The binder, a 64-residue miniprotein, covers a patch of the bacterial UPF0102 protein CL3_25670 where a helix lies beside an exposed β-strand. In the starting model, the binder's third strand pairs with that target strand, while side chains from its first two strands rest against the helix.

Target sequence: MQEEKRRKGPAGRKSTRARGARHEELAAAFLEKQGYVILEKNFFCRTGEIDIIAREGDTLVFVEVKYRKDLAAGDPAEAVNERKQEKIRKAAAFYLYARGLSPEQPCRFDVVAILGSDFRLLRDAF

Starting binder: MRTETDYLYTFEDENGDLYYYISDTRLPRESLREVRELLAEAAGNIDPASIRLEGVEVIRVTDI

Folding the sequences together gives this model.
């Protein structure tokens, strides 16, 4: 077994302070506590990007992470604008294609909004 | 809509990498050992003793 040399096991909760990606790792840990299974983080394609891709039961969930230290930086629970929603939907469609998944795969778009110590899960946000 | 209080445990390894675990209860020492073992396995079977608890934060969780 060569698994001992692989430090990138199935969990995706690892984060370094130097990389600045800690809020996606916080959101992933939060989603796992809520019963989600994290599949991928930071998926990029030509048409857009998706912060977290996860599964809740049989549903494939595409998650946008919004983080604010305090309200002076804006309200993270504010709706995702329509232009961003379109980019996320296109990236999700490409993900299904690239992973050989059925276009009829049950899918949902969620938002994780973090304001300081307040974590909100907005299921089916758009 | 459900609002609850949870505890965010932050751990750090010798390389400065951070690991997070969220619990609905405050964890006793034996449970923290189990969490370190879980995180170490998930990180590619690193040594659990290399992962130290950095802090605990109270967080509020709202499920809408």
């Amino acid at each position: 077994m060569q698994e001992e040399k692989r430090r990138k096991g199935p969990a995706g909760r690892k984060s370094t302070r130097a990389r600045g990606a800690r809020h996606e790792e916080l959101a992933a840990a939060f989603l796992e506590k809520q019963g989600y299974v994290i599949l991928e983080k930071n998926f990029f394609c030509r048409t857009g990007e998706i912060d977290i891709i996860a599964r809740e039961g049989d549903t494939l969930v595409f998650v946008e992470v919004k983080y604010r230290k305090d309200l002076a930086a804006g309200d993270p629970a504010e709706a995702v604008n329509e232009r961003k929603q379109e980019k996320i939907r296109k990236a999700a469609a490409f993900y299904l294609y690239a992973r050989g998944l059925s276009p009829e795969q049950p899918c949902r778009f969620d938002v994780v909004a973090i304001l300081g110590s307040d974590f909100r899960l907005l299921r089916d946000a758009f | 809509m459900r609002t609850e209080t949870d505890y965010l445990y932050t751990f750090e390894d010798e390389n400065g990498d951070l690991y997070y675990y969220i619990s609905d209860t405050r964890l006793p020492r034996e449970s923290l050992r189990e969490v370190r073992e879980l995180l170490a396995e998930a990180a590619g079977n690193i040594d659990p003793a290399s992962i130290r608890l950095e802090g605990v934060e109270v967080i509020r969780v709202t499920d809408i």

Every structure here is a prediction, and every binding outcome is computed from those structures rather than measured.

## Variant 1: four swaps on the outer strands

Together, D6A, I59V, V61L and I64Q are predicted to weaken binding sharply. In the starting binder, Asp6 only grazes the target's Lys33, but Ile59, Val61 and Ile64 lie against its Phe119, Phe30 and Arg120, respectively. The variant has no reliable placement on the target, and the loss can't be pinned on one swap.

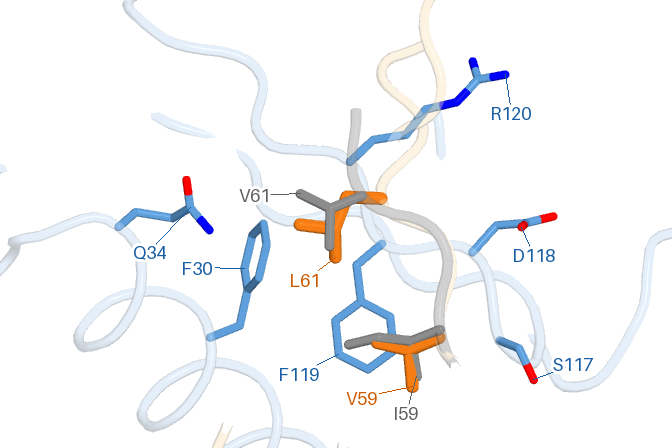
V61L and I59V overlaid on the earlier pose near target Phe30 and Phe119, with old side chains gray, new ones orange and target residues blue. Dashes in these pictures mark polar contacts in a single prediction; only those that persist from model to model count as bonds in the text.

## Variant 2: asparagine at 59

I59N alone is predicted to weaken binding greatly. The binder's Ile59 sits against the ring of target Phe119, and with asparagine the model finds no convincing pose. A polar amide is probably a poor substitute for hydrocarbon on this aromatic surface.

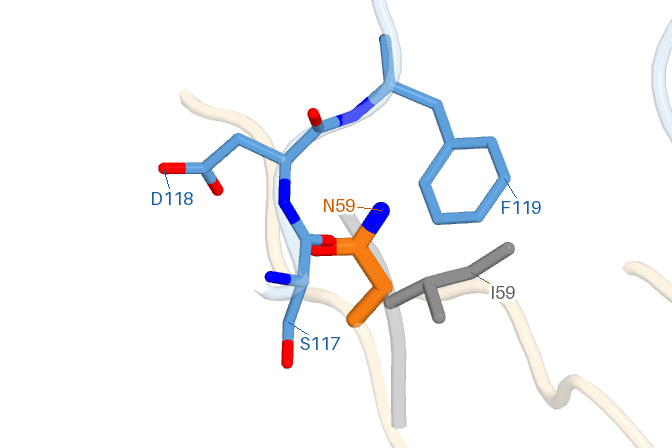
I59N overlaid on the earlier pose, beside target Ser117, Asp118 and Phe119.

## Variant 3: a charge in a loop

A49E leaves predicted binding essentially unchanged. The pose shifts, but neither alanine nor glutamate at this binder loop position makes lasting contact with the target.

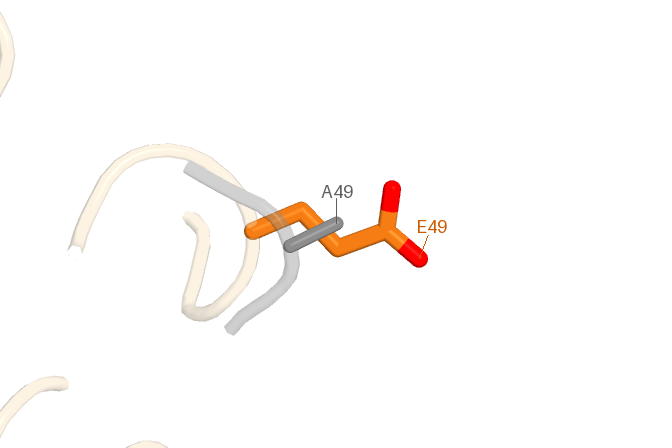
A49E, with no target residue near enough to draw.

## Variant 4: leucine at 22

With I22L, binding is predicted to weaken severely. Ile22, on the binder's second strand, nestles against Ala29, Phe30 and Lys33 of the target helix, and the leucine variant has no dependable pose. Leucine is just as large and greasy, so shape is the likely issue: isoleucine branches next to the backbone, a geometry that also suits β-strands.

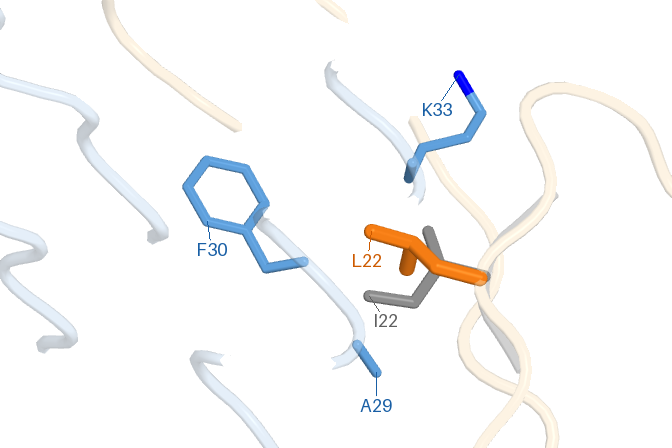
I22L overlaid on the earlier pose, facing target Ala29, Phe30 and Lys33.

## Variant 5: swaps in the sheet and helix

The combination of L18Q, I22V, A42I and D63E is predicted to weaken binding by a wide margin. The binder's Leu18 and Ala42 have no persistent target contacts to lose. The other swaps shorten Ile22 against the target helix and lengthen Asp63, which forms a salt bridge with target Arg123. No trustworthy pose emerges, and the effects can't be separated.

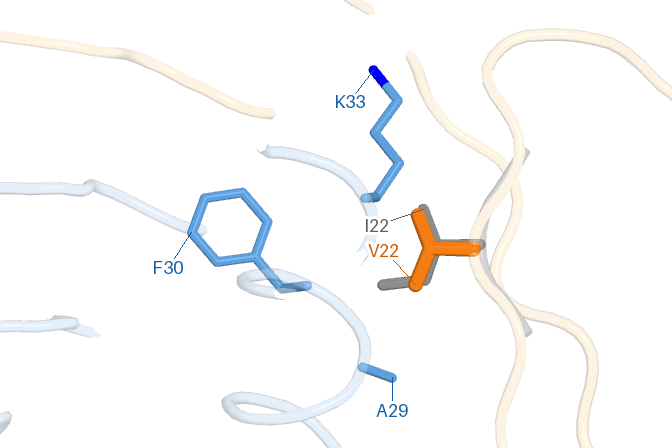
I22V beside target Ala29, Phe30 and Lys33.

## Variant 6: the second and third strands

D17L, I22Q, V61Y and T62R together are predicted to weaken binding drastically, and the binder's placement becomes uncertain. Its Asp17 only skims target residues 14 to 16, while its Thr62 makes backbone hydrogen bonds with target Phe119 and Leu121. Replacing Ile22 and Val61 puts a polar amide and a bulky ring where both touched target Phe30, a plausible but untested cause.

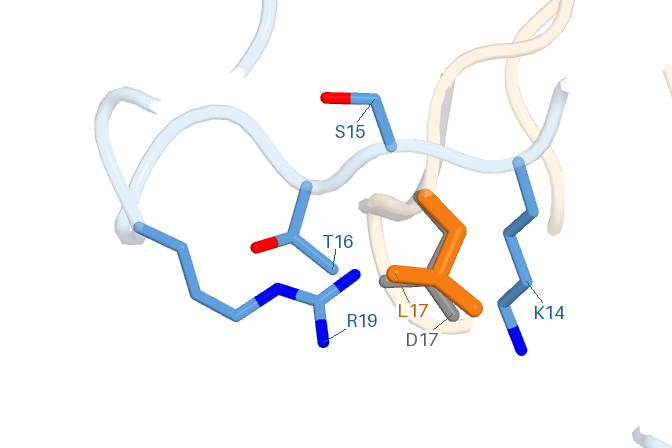
D17L overlaid on the earlier pose, near target Lys14, Ser15, Thr16 and Arg19.

## Variant 7: around positions 20 and 22

A large weakening of binding is predicted for D17T, Y20L, I22M and L39A. The binder loses the Tyr20 ring that covers target Glu25 and Leu26, and trades Ile22 for flexible methionine. No credible pose remains. These two swaps are likelier suspects than those at Asp17 and Leu39, which contribute little or no contact.

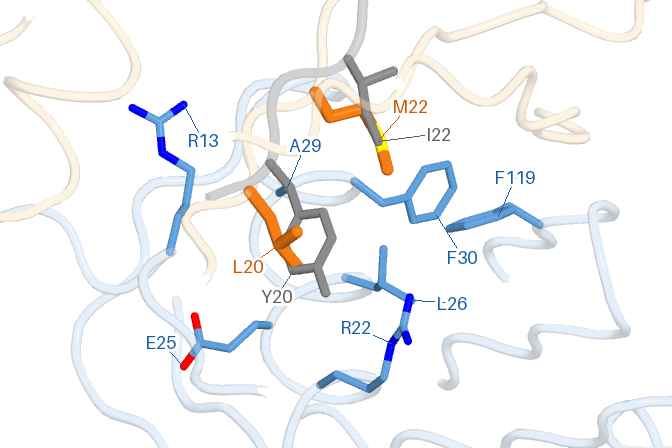
Y20L and I22M overlaid on the earlier pose, facing target residues including Glu25, Leu26, Ala29 and Phe30.

## Variant 8: glycine at 17

Predicted binding holds about level with D17G. The pose moves and the binder's faint contact with target Lys14, Ser15 and Thr16 disappears, suggesting that Asp17 adds little in this design.

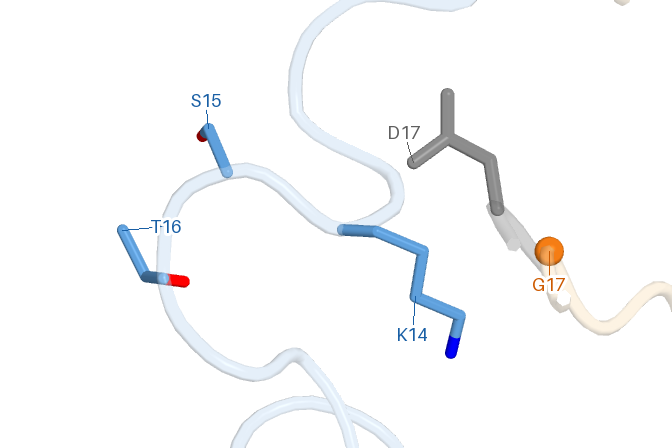
D17G near target Lys14, Ser15 and Thr16.

## Variant 9: swaps around the rim

As a group, D17Q, D24W, V58L and R60K are predicted to weaken binding. The pose shifts and binder position 17 loses its light contact, but much else survives. Trp24 still meets target Lys33, and Leu58 still brushes target Ser117. Like the arginine before it, Lys60 touches target Asp118 and bonds to the backbone of Ser117 and Phe119. The contacts don't explain the decline.

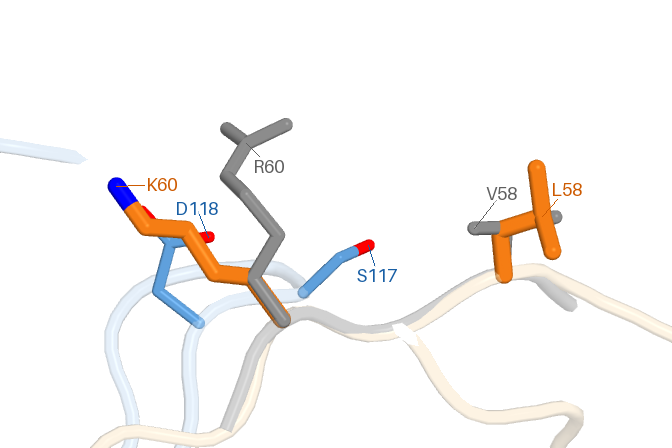
R60K and V58L beside target Ser117 and Asp118.

## Variant 10: all three strands

E4S, L18Y, I22T and R60Q are jointly predicted to weaken binding heavily, leaving no well-defined pose. The binder's Glu4 and Leu18 have little or no target contact, whereas its Arg60 lies against target Asp118. Threonine keeps the branching of Ile22 but brings a hydroxyl to a largely nonpolar spot. That may contribute, though no swap is isolated.

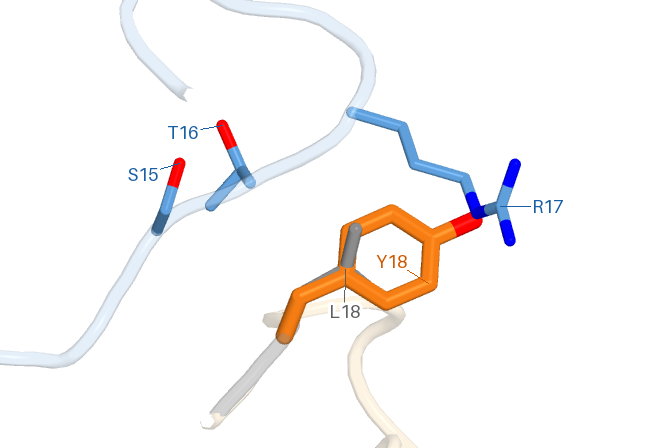
L18Y overlaid on the earlier pose, near target Ser15, Thr16 and Arg17.

## Variant 11: valine at 63

D63V is predicted to strengthen binding substantially. The binder gives up its salt bridge to target Arg123, and Val63 instead settles against both that residue and Leu121. The pose adjusts, and binder Arg2 gains a hydrogen bond to target Gln34. Valine favors strands and can cover nonpolar surface, which seems to be worth more here than the charge pair. This becomes the best design so far, and D63V carries forward.

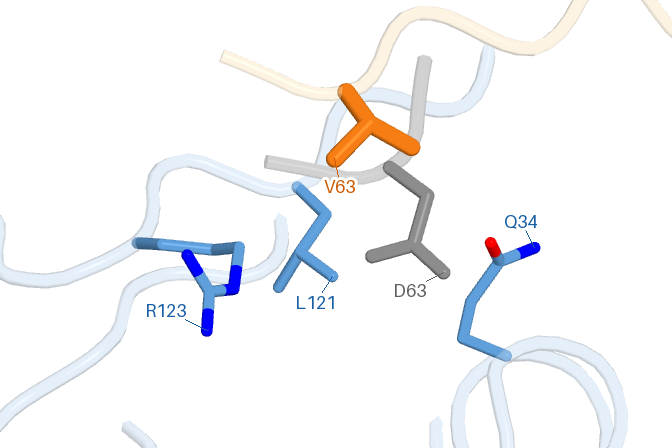
D63V with target Gln34, Leu121 and Arg123.

## Variant 12: one larger side chain, three smaller

Adding E4W, I22V, D24S and I64V makes little difference to predicted binding. The binder loses the salt bridge its Glu4 now makes with target Lys33, along with Arg2's bond to Gln34, and Ser24 only just reaches Lys33. Val22 touches target Ala29 and Lys33 rather than Phe30 and Lys33. In the shifted pose, Val64 preserves the strand pairing and binder Arg60 gains contact with target Asp118. Valine at 22 is therefore tolerable in this setting, but none of these swaps is kept.

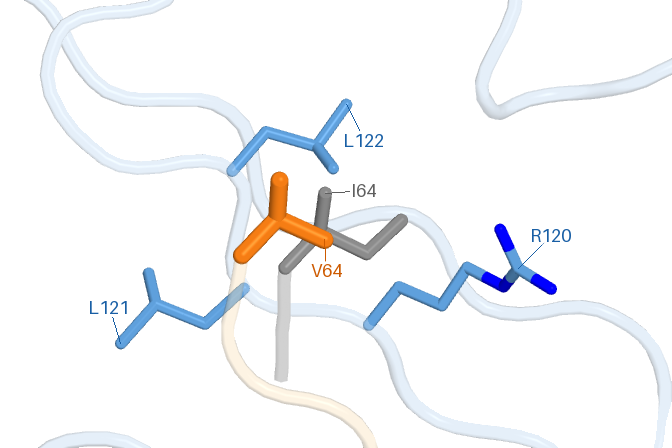
I64V beside target Arg120, Leu121 and Leu122.

## Variant 13: the last residue and three distant sites

Y21H, P28D, L38R and I64Q together are predicted to strengthen binding. The first three positions have no stable target contact before or after. The binder's Gln64 retains backbone bonds to target Leu121 and Arg123 and contact with Leu122, and it adds a hydrogen bond to Arg120. That bond is an appealing explanation, but the pose also shifts and the distant swaps could act indirectly. All four carry forward into the new best design so far.

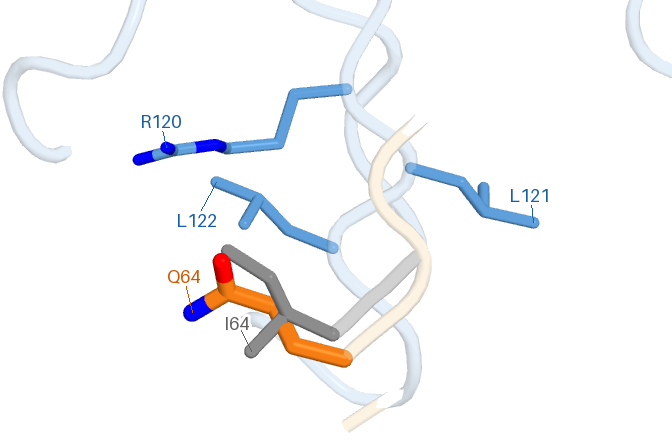
I64Q beside target Arg120, Leu121 and Leu122.

## Variant 14: arginine in the helix

A42R has no appreciable effect on predicted binding. Where the binder's alanine made no regular contact, arginine reaches target Glu32 and forms a salt bridge. An exposed pair like this may barely repay the cost of displacing water, and the swap is not kept.

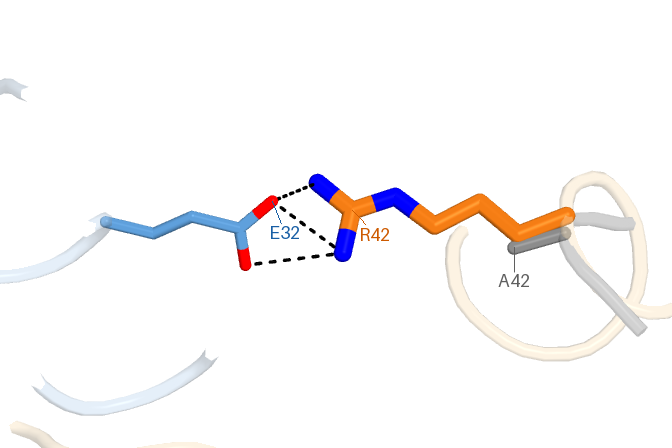
A42R with target Glu32.

## Variant 15: leucine at 61

On its own, V61L is predicted to weaken binding. The binder's Val61 touches target Phe30, and leucine reaches Phe119 as well. Elsewhere, binder Asp6 takes up a salt bridge with target Lys33 as Asp24 lets go of it, while Val63 and Gln64 gain contact with target Gln34 and Arg120. The added contacts don't account for the drop; perhaps compact valine simply fits the strand better.

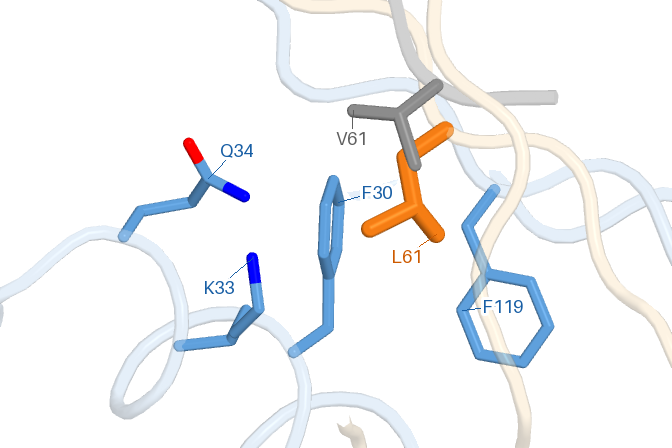
V61L with target Phe30, Lys33, Gln34 and Phe119.

## Variant 16: reversing the charge at 60

Binding is predicted to weaken with R60E. In the best design so far, Arg60 forms a salt bridge with target Asp118 and backbone bonds with Ser117 and Phe119. The variant adopts a different pose, in which Glu60 has none of these and only grazes target Ala29. Repulsion from Asp118 is a reasonable explanation.

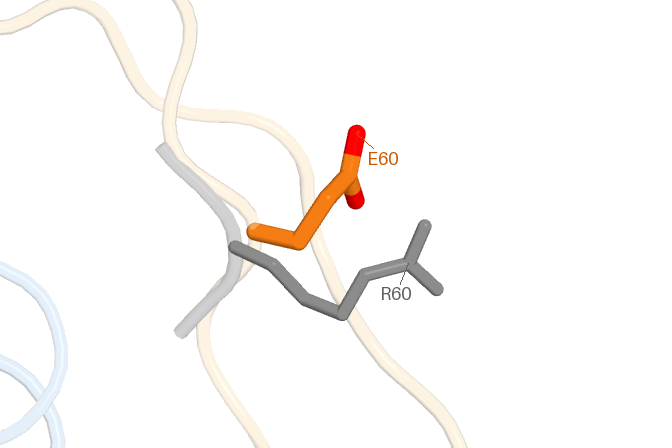
R60E with the old binder overlaid on the new pose, and no target residue near enough to draw.

## What the target asks of a binder

The best design overall is variant 13, carrying Y21H, P28D, L38R, D63V and I64Q. Its interface is modelled with confidence, and it is predicted to bind far more strongly than the starting design.

Final binder: MRTETDYLYTFEDENGDLYYHISDTRLDRESLREVRERLAEAAGNIDPASIRLEGVEVIRVTVQ

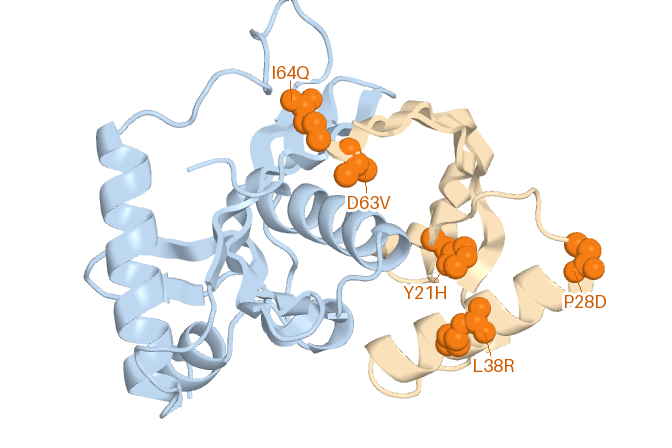
The final complex, with the target pale blue, the binder pale orange and side chains that differ from the start shown as orange spheres.

The predictions favor a binder strand that pairs with the target's backbone from Ser117 to Arg123, through binder positions 60, 62 and 64. Between those positions, they favor branched nonpolar side chains: Ile59 on target Phe119, Val61 on Phe30 and Val63 on Leu121, the last being the clearest single gain. Binder Arg60 complements target Asp118, and Gln64 can bond to target Arg120, though its own benefit is not isolated.

Against the target helix, the favored design keeps binder Leu8 and Tyr20 on Leu26, and Ile22 on Phe30 and Lys33. Valine can also serve at 22 in at least one setting.

The predictions argue against asparagine at binder position 59, leucine at 22 or 61, and a negative charge at 60. They also give little reason to chase exposed salt bridges: adding one at 42 changes little, while trading the one at 63 for nonpolar contact is predicted to strengthen binding greatly.